Student: What is the target, and where does the binder sit on it?

Tutor: It is a bacterial nucleotidyl transferase of the AbiEii/AbiGii toxin family, possibly just one domain. The binder, a nanobody, covers a helix and a neighboring strand, where hydrophobic side chains lie among glutamates. All structures and binding effects here are computational predictions, with no experimental measurements behind them.

Student: These are the starting sequences, each numbered sequentially rather than by an antibody scheme.

Target: MLNQYLIEKMARDQKIAPLNIIREYLEIETLSQLSKTGLSADVIFYGGTALRLAYGSFRYSEDLDFLLVRKRKSNINDLEKAMMAVALENQGVSVEEVIEKRQTIFGLLHIKNPILKHAIRIKIEISKKKNGIKSENVLLFSPASNKEVIFPVATMASLHWLKAKAMRAREMPRDWFDYWYLCQKLRMEKEKKIKFPFAKQEFSRELKRWLPQDKWKIITNVIKFYANGKN

Nanobody: QVKLQESGGGLVQPGGSLRLSCASSVPISSFFLMGWYRQAPGKQRELVAGIFSRGTAAYADSVKGRFTISRDDAKNTVFLQMNSLTTEDTAVYYCNANGRTDGRYRQYWGQGTQVTVSS

Structure prediction before any mutation:
Amino acid sequence: MLNQYLIEKMARDQKIAPLNIIREYLEIETLSQLSKTGLSADVIFYGGTALRLAYGSFRYSEDLDFLLVRKRKSNINDLEKAMMAVALENQGVSVEEVIEKRQTIFGLLHIKNPILKHAIRIKIEISKKKNGIKSENVLLFSPASNKEVIFPVATMASLHWLKAKAMRAREMPRDWFDYWYLCQKLRMEKEKKIKFPFAKQEFSRELKRWLPQDKWKIITNVIKFYANGKN
Amino acid sequence: QVKLQESGGGLVQPGGSLRLSCASSVPISSFFLMGWYRQAPGKQRELVAGIFSRGTAAYADSVKGRFTISRDDAKNTVFLQMNSLTTEDTAVYYCNANGRTDGRYRQYWGQGTQVTVSS
Repeated sequence: MLNQYLIEKMARDQKIAPLNIIREYLEIETLSQLSKTGLSADVIFYGGTALRLAYGSFRYSEDLDFLLVRKRKSNINDLEKAMMAVALENQGVSVEEVIEKRQTIFGLLHIKNPILKHAIRIKIEISKKKNGIKSENVLLFSPASNKEVIFPVATMASLHWLKAKAMRAREMPRDWFDYWYLCQKLRMEKEKKIKFPFAKQEFSRELKRWLPQDKWKIITNVIKFYANGKN
Repeated sequence: QVKLQESGGGLVQPGGSLRLSCASSVPISSFFLMGWYRQAPGKQRELVAGIFSRGTAAYADSVKGRFTISRDDAKNTVFLQMNSLTTEDTAVYYCNANGRTDGRYRQYWGQGTQVTVSS
């Protein structure tokens, strides 16, 4: 459990709204509890939160996304156990939903904290879609937590492919930030067919919600990266 | 209207046992998760035990091995069997239920039942 003084200090030090500190602390708590169940052997961690916690991305992220690689009857029970353990150990946290759907196993944590004007949620989504995604065990890191968590995470090459796919399916500024980040880390140029679909001010405004204030200047570099490309 | 009514609280000596009941005015199959919270004087309300509709149960470390949560869907009731009680277990115990009604997440609370462990 993270006290109010530490939340506020970390938010100042990281130059980000306090809700991001609370959410990231609880994301690590959730990953820690999942790692103690059999589910951690059946999934691969991916998405924006994995990019941040495993590969050092600058932006905060709100969801825990997983790919199911081994289906077992115990998968949903393990998720229930992990989520309940988080609620038992962290005041103000409750389990809002755990359900198995056709294409996903879905969990939702509900978080109240005195610092927060409104409750926030952590969505846990385990995709059942078949994939050939490569993974590696990574020690996860966040300044919001001192817990040691090792988790199977999609490789940066796999994340790059997944983000390229996501960008074609939807127009979300965070996916474009993540693709840029992955291209920088992998020393790759963007695919030439990618056309930047956002007004610059709109893109910048959305990314500022997820980036520490001292990282906002990076947005210009992201925009330039896409401006150098061709249709 | 969903109503939750706790019963089974009272005064007990250290080492004793109590069984709390939470009766629901609607089928408990309507809730995906039910549980017990407690609030000791001067402390924040804390989750003690929970049971999912699938039967998965979980417990706070402070009560694990001593408390057992169970459900009886035919009686629309959730139970908390509390054994080996200590003075640290003295609190008001609240029943809680979680579910979706009309597509919306809702929590329901009982009024609480006092448990006092004193010699």

How do they meet?

Tutor: The nanobody's Phe32, Leu33 and Phe52 cover a patch around the target's Met84 and Val95. In CDR2, Arg54 and Thr56 engage the helix at Glu80. In CDR3, Arg100, Tyr105 and Gln107 meet the strand around Ser94, Glu96 and Glu97.

Student: This design is our baseline, then. What does Arg54His/Tyr59Trp/Tyr105Arg/Gln107Asn do?

Tutor: It is predicted to impair binding. Arg54 forms a salt bridge with the target's Glu80, rests against Ile76 and hydrogen bonds to the Val98 backbone; the shorter histidine manages only a hydrogen bond to Glu80. Asn107 loses the bond to Ser94, while position 59 grazes Leu88 either way. Arg105 gains salt bridges to Glu96 and Glu97, but the binder's Arg100 loses its own to Glu96, so the arginines may compete. No single edit can be blamed.

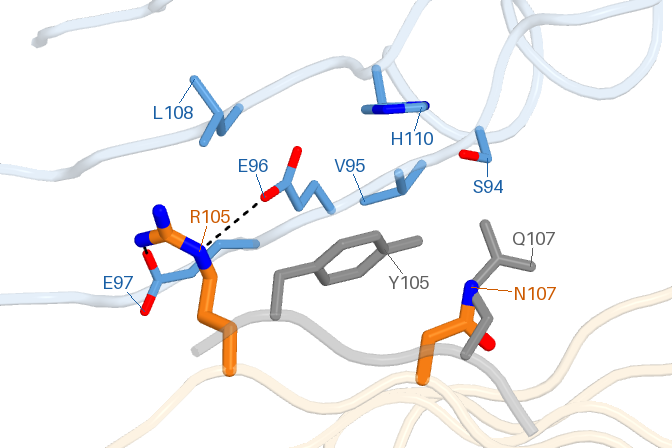
Tyr105Arg and Gln107Asn near the target's Ser94, Glu96, Glu97 and His110, with old side chains gray, new ones orange and target residues blue. These views use one predicted model apiece and draw its polar contacts as dashes; only those that persist from model to model count as bonds in the text.

Student: What about Arg104Glu?

Tutor: Predicted binding is essentially unchanged, and the baseline stays. Neither side chain at this CDR3 position makes lasting contact with the target, which probably explains why a charge reversal matters so little.

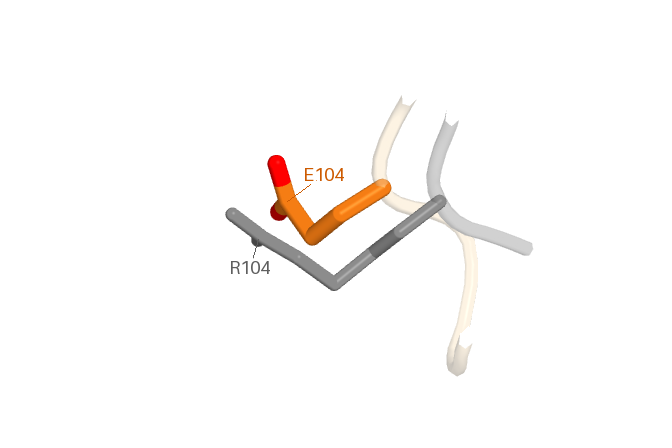
Arg104Glu, with no target residue near enough to be drawn.

Student: And Phe32Pro/Asn98Phe?

Tutor: That variant is expected to be a much weaker binder, and it has no reliable modelled position on the target. In the baseline, Phe32 lies along the target's Val95, Glu96 and Glu97, while Asn98 just brushes Val95. Proline removes a broad aromatic surface and constrains CDR1, and phenylalanine at 98 may crowd the interface. Either could be responsible.

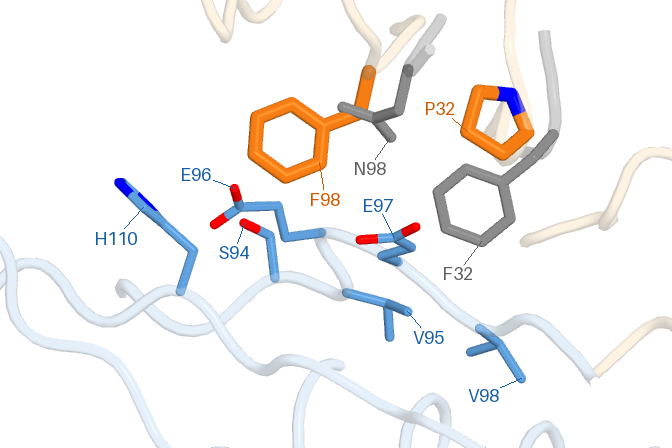
Phe32Pro and Asn98Phe beside the target strand from Ser94 to Val98.

Student: How does Ala58Val/Arg100His/Tyr105Phe/Gln107Lys fare?

Tutor: It is computed to be unfavorable. Val58 extends alanine's contact with the target's Met84 to Lys81 and Leu88. Phe105 still lies against Glu96 and His110, and Lys107 keeps the hydrogen bond to Ser94. The clearest loss is at 100, where histidine, shorter and mostly neutral, gives up the salt bridges to Glu96 and Glu97. That is a plausible cause, though the added bulk at 58 could also contribute.

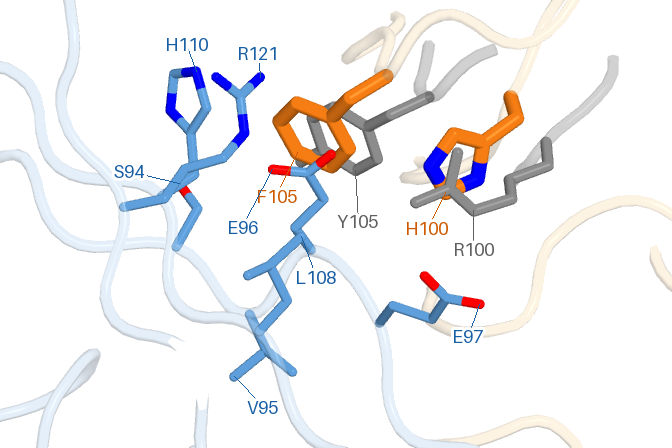
Tyr105Phe and Arg100His near the target's Glu96, Glu97 and His110.

Student: What happens with Asn98Tyr/Arg100His/Tyr105His/Gln107Leu?

Tutor: It is predicted to diminish binding sharply. Tyr98 settles against the target's Val95 and Glu96, and His105 hydrogen bonds to Glu97. But His100 again lacks the salt bridges, and Leu107 cannot hydrogen bond to Ser94. The new contacts apparently do not compensate, and a ring at 98 may carry its own cost.

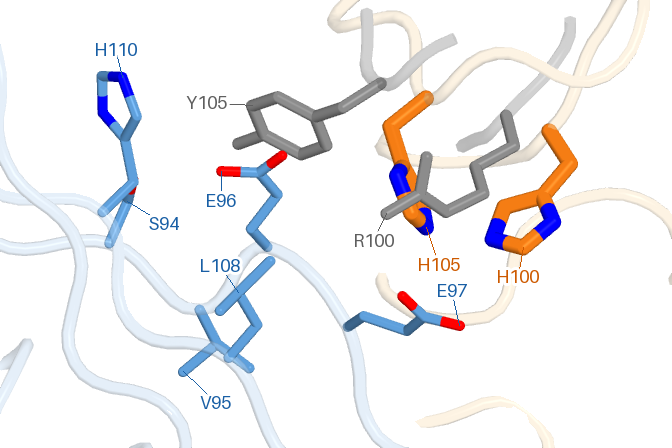
Tyr105His and Arg100His alongside the target's Glu96, Glu97 and His110.

Student: What does Ala57Thr do?

Tutor: It makes no appreciable difference to predicted binding, so it is not adopted here. Although position 57 is in CDR2, neither alanine nor threonine holds a contact with the target.

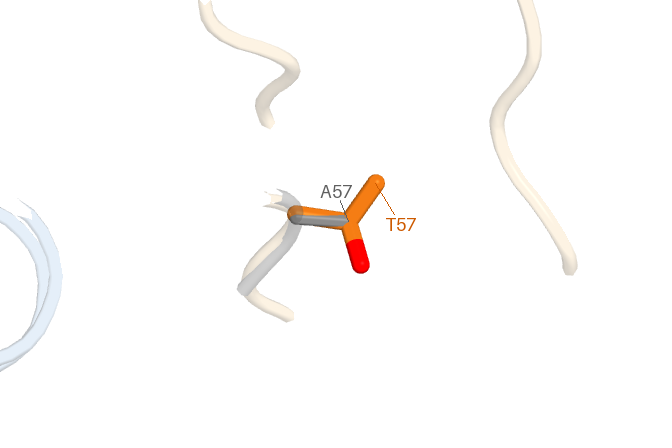
Ala57Thr, with no target residue within drawing range.

Student: And Gly50Glu/Thr56Val?

Tutor: This pair is expected to hurt badly, and the model gives no dependable binding arrangement. The binder's Gly50 lies at the edge of the target's Met84, so glutamate would bring bulk and charge to a hydrophobic spot. Thr56 nestles against Glu80 and Lys81 and hydrogen bonds to Glu80; valine has a similar shape but lacks the hydroxyl. Both explanations remain inferences.

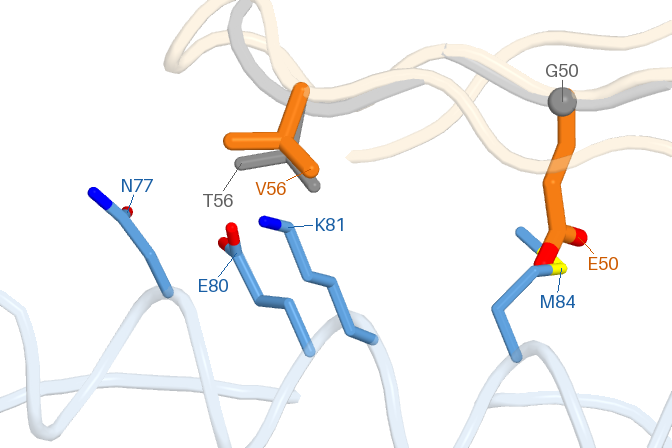
Thr56Val and Gly50Glu, laid onto the baseline's pose, near the target's Asn77, Glu80, Lys81 and Met84.

Student: What about Gly50Tyr/Phe52Asn?

Tutor: It is computed to be strongly unfavorable, again without a trustworthy placement. Phe52 spans helix and strand, touching the target's Glu80, Met84 and Val95, and a small polar asparagine would probably leave that surface poorly covered. Tyrosine may also be too large for the space at 50. Glycine there may matter, but it is never changed alone.

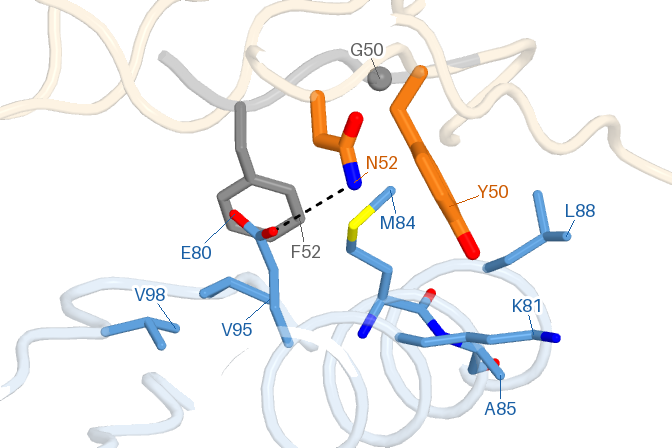
Phe52Asn and Gly50Tyr near the target's Glu80, Met84, Leu88 and Val95.

Student: How does Gln107Trp turn out?

Tutor: The variant is expected to be a weaker binder. Tryptophan leans on the target's Ser94 instead of hydrogen bonding to it. The binder's Asn98 and Tyr105 gain hydrogen bonds to the backbone of Val95 and Glu96, respectively, but Arg100 loses its salt bridge to Glu96. The large ring seems to rearrange CDR3 at a net cost.

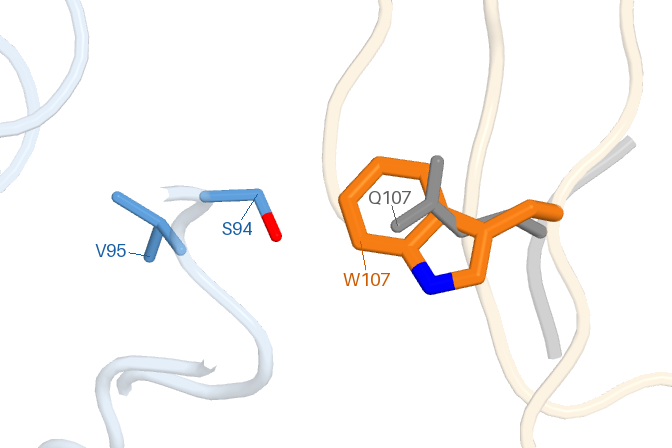
Gln107Trp beside the target's Ser94 and Val95.

Student: And Ala58Gly?

Tutor: It is predicted to improve binding, and becomes the baseline. Alanine presses against the target's Met84, whereas glycine only skims Met84 and Leu88. The contacts alone do not explain the gain. Removing the methyl group may let the helix sit more comfortably, which would fit the earlier result with valine, though that variant had other edits.

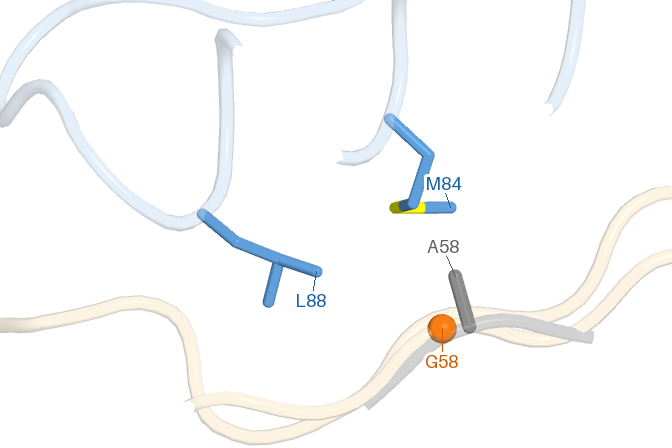
Ala58Gly next to the target's Met84 and Leu88.

Student: What does Ile51Ser/Arg54Tyr do to this baseline?

Tutor: It is predicted to impair binding severely, leaving the nanobody's placement uncertain. Tyrosine cannot reproduce Arg54's salt bridge to the target's Glu80, and may not preserve its contacts with Ile76 and the Val98 backbone. Ile51 has only a glancing contact with Met84, but this position usually supports the nanobody's core, so serine could loosen CDR2.

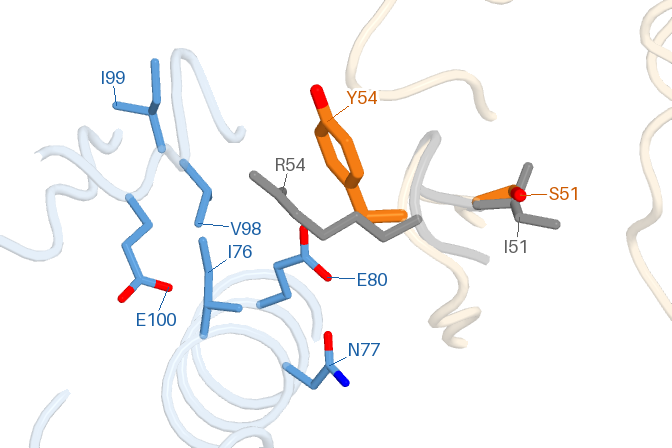
Arg54Tyr and Ile51Ser, laid onto the baseline's pose, near the target's Ile76, Glu80 and Val98.

Student: What about Ala57Thr/Tyr105Ala?

Tutor: This is expected to help, and both edits join the baseline. Thr57 still makes no lasting contact. Tyr105, which by now hydrogen bonds to the target's Ser94 as well as touching Glu96 and His110, gives way to an alanine that touches only Glu96. Meanwhile, the binder's Arg100 gains packing against Glu97. Since Ala57Thr alone was neutral on the earlier baseline, Tyr105Ala is the likelier contributor, perhaps by giving CDR3 room to settle.

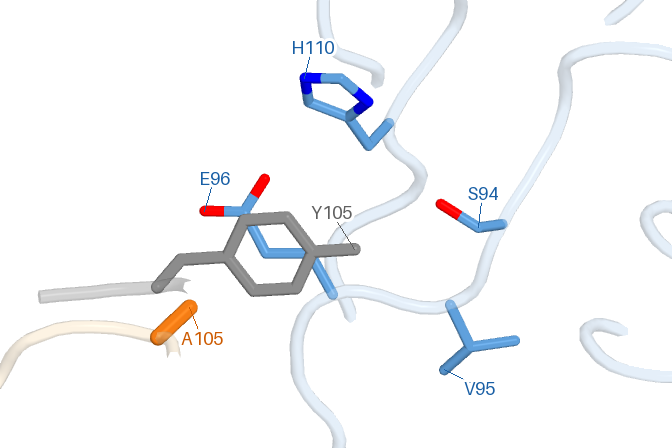
Tyr105Ala near the target's Ser94, Val95, Glu96 and His110.

Student: And Phe32Met/Arg54Glu?

Tutor: It is expected to be a far weaker binder, with no well-defined complex. Glu54 would face the target's Glu80 with the same charge, replacing attraction with repulsion. Methionine remains hydrophobic but lacks the flat ring that Phe32 lays along Val95, Glu96 and Glu97. Their shares of the loss cannot be separated.

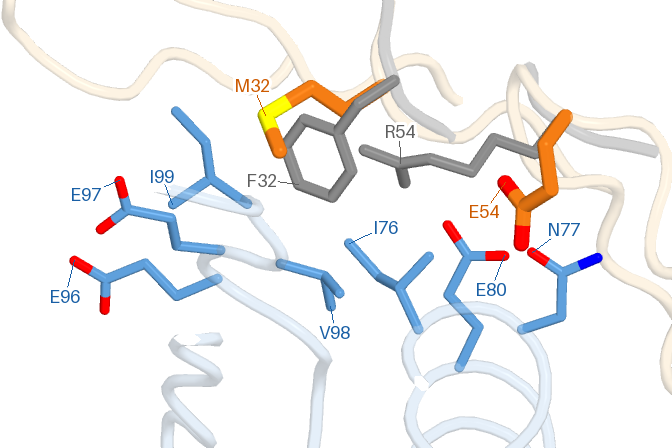
Phe32Met and Arg54Glu, laid onto the baseline's pose, near the target's Ile76, Glu80, Glu96 and Glu97.

Student: What comes of Ser30Arg/Gly99Ala/Arg100Lys/Gln107Glu?

Tutor: The combination is predicted to boost binding and is carried forward. In this baseline, Arg100 pairs only with the target's Glu97; lysine forms salt bridges to both Glu96 and Glu97. The binder's Phe32 and Phe52 also gain contact with the target's Val98. Positions 30 and 99 have no steady target contact before or after, and Glu107 gives up what had become a marginal touch on Ser94. Lys100 offers an attractive explanation, but nothing isolates it.

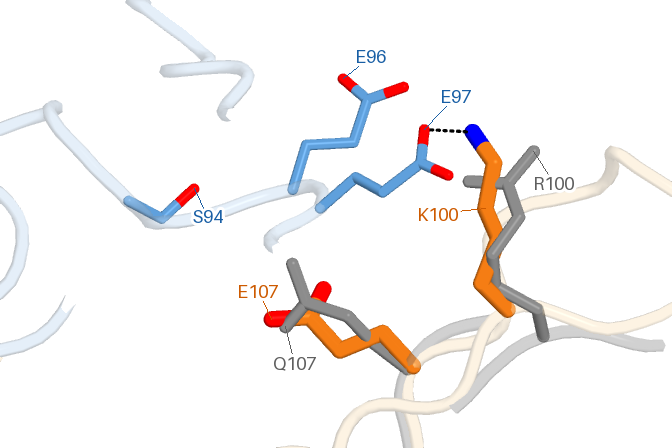
Arg100Lys and Gln107Glu near the target's Ser94, Glu96 and Glu97.

Student: Which design is best overall?

Tutor: That last variant, which carries Ser30Arg/Ala57Thr/Ala58Gly/Gly99Ala/Arg100Lys/Tyr105Ala/Gln107Glu relative to the start. It is expected to be a much stronger binder than the starting design, and its interface is confidently modelled.

Final sequence: QVKLQESGGGLVQPGGSLRLSCASSVPISRFFLMGWYRQAPGKQRELVAGIFSRGTTGYADSVKGRFTISRDDAKNTVFLQMNSLTTEDTAVYYCNANAKTDGRAREYWGQGTQVTVSS

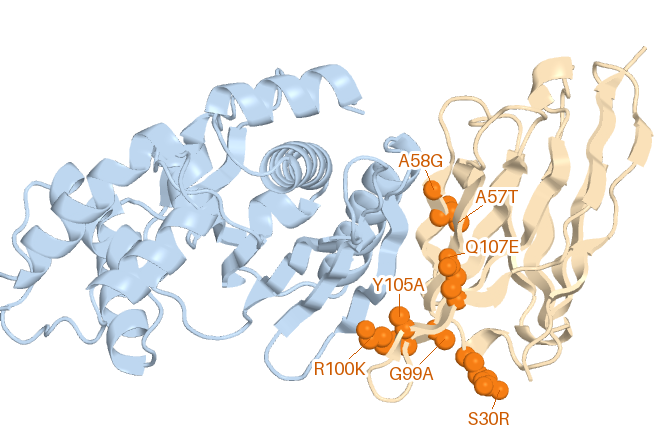
The final complex, with the target pale blue, the binder pale orange and side chains that differ from the start shown as orange spheres.

Student: So what does this target want from a binder?

Tutor: The predictions favor a hydrophobic center flanked by positive charges. The binder's Phe32, Leu33 and Phe52 cover the target's Met84, Val95 and Val98. On one side, Arg54 pairs with Glu80, supported by the hydroxyl of Thr56. On the other, a long cationic side chain at 100, lysine in the best design, reaches Glu96 and Glu97. The framework's Gln44 and Arg45 meet the target's Gln91, and Leu47 rests on Ala87 and Leu88, though these go untested.

Small residues are favored at binder position 58 and probably at 105, so more contact is not always better. The predictions argue against tryptophan at 107. They also discourage replacing Gly50, placing a ring at 98, removing the rings at 32 or 52, and losing the positive charge at 54 or 100, although those lessons all come from combined edits.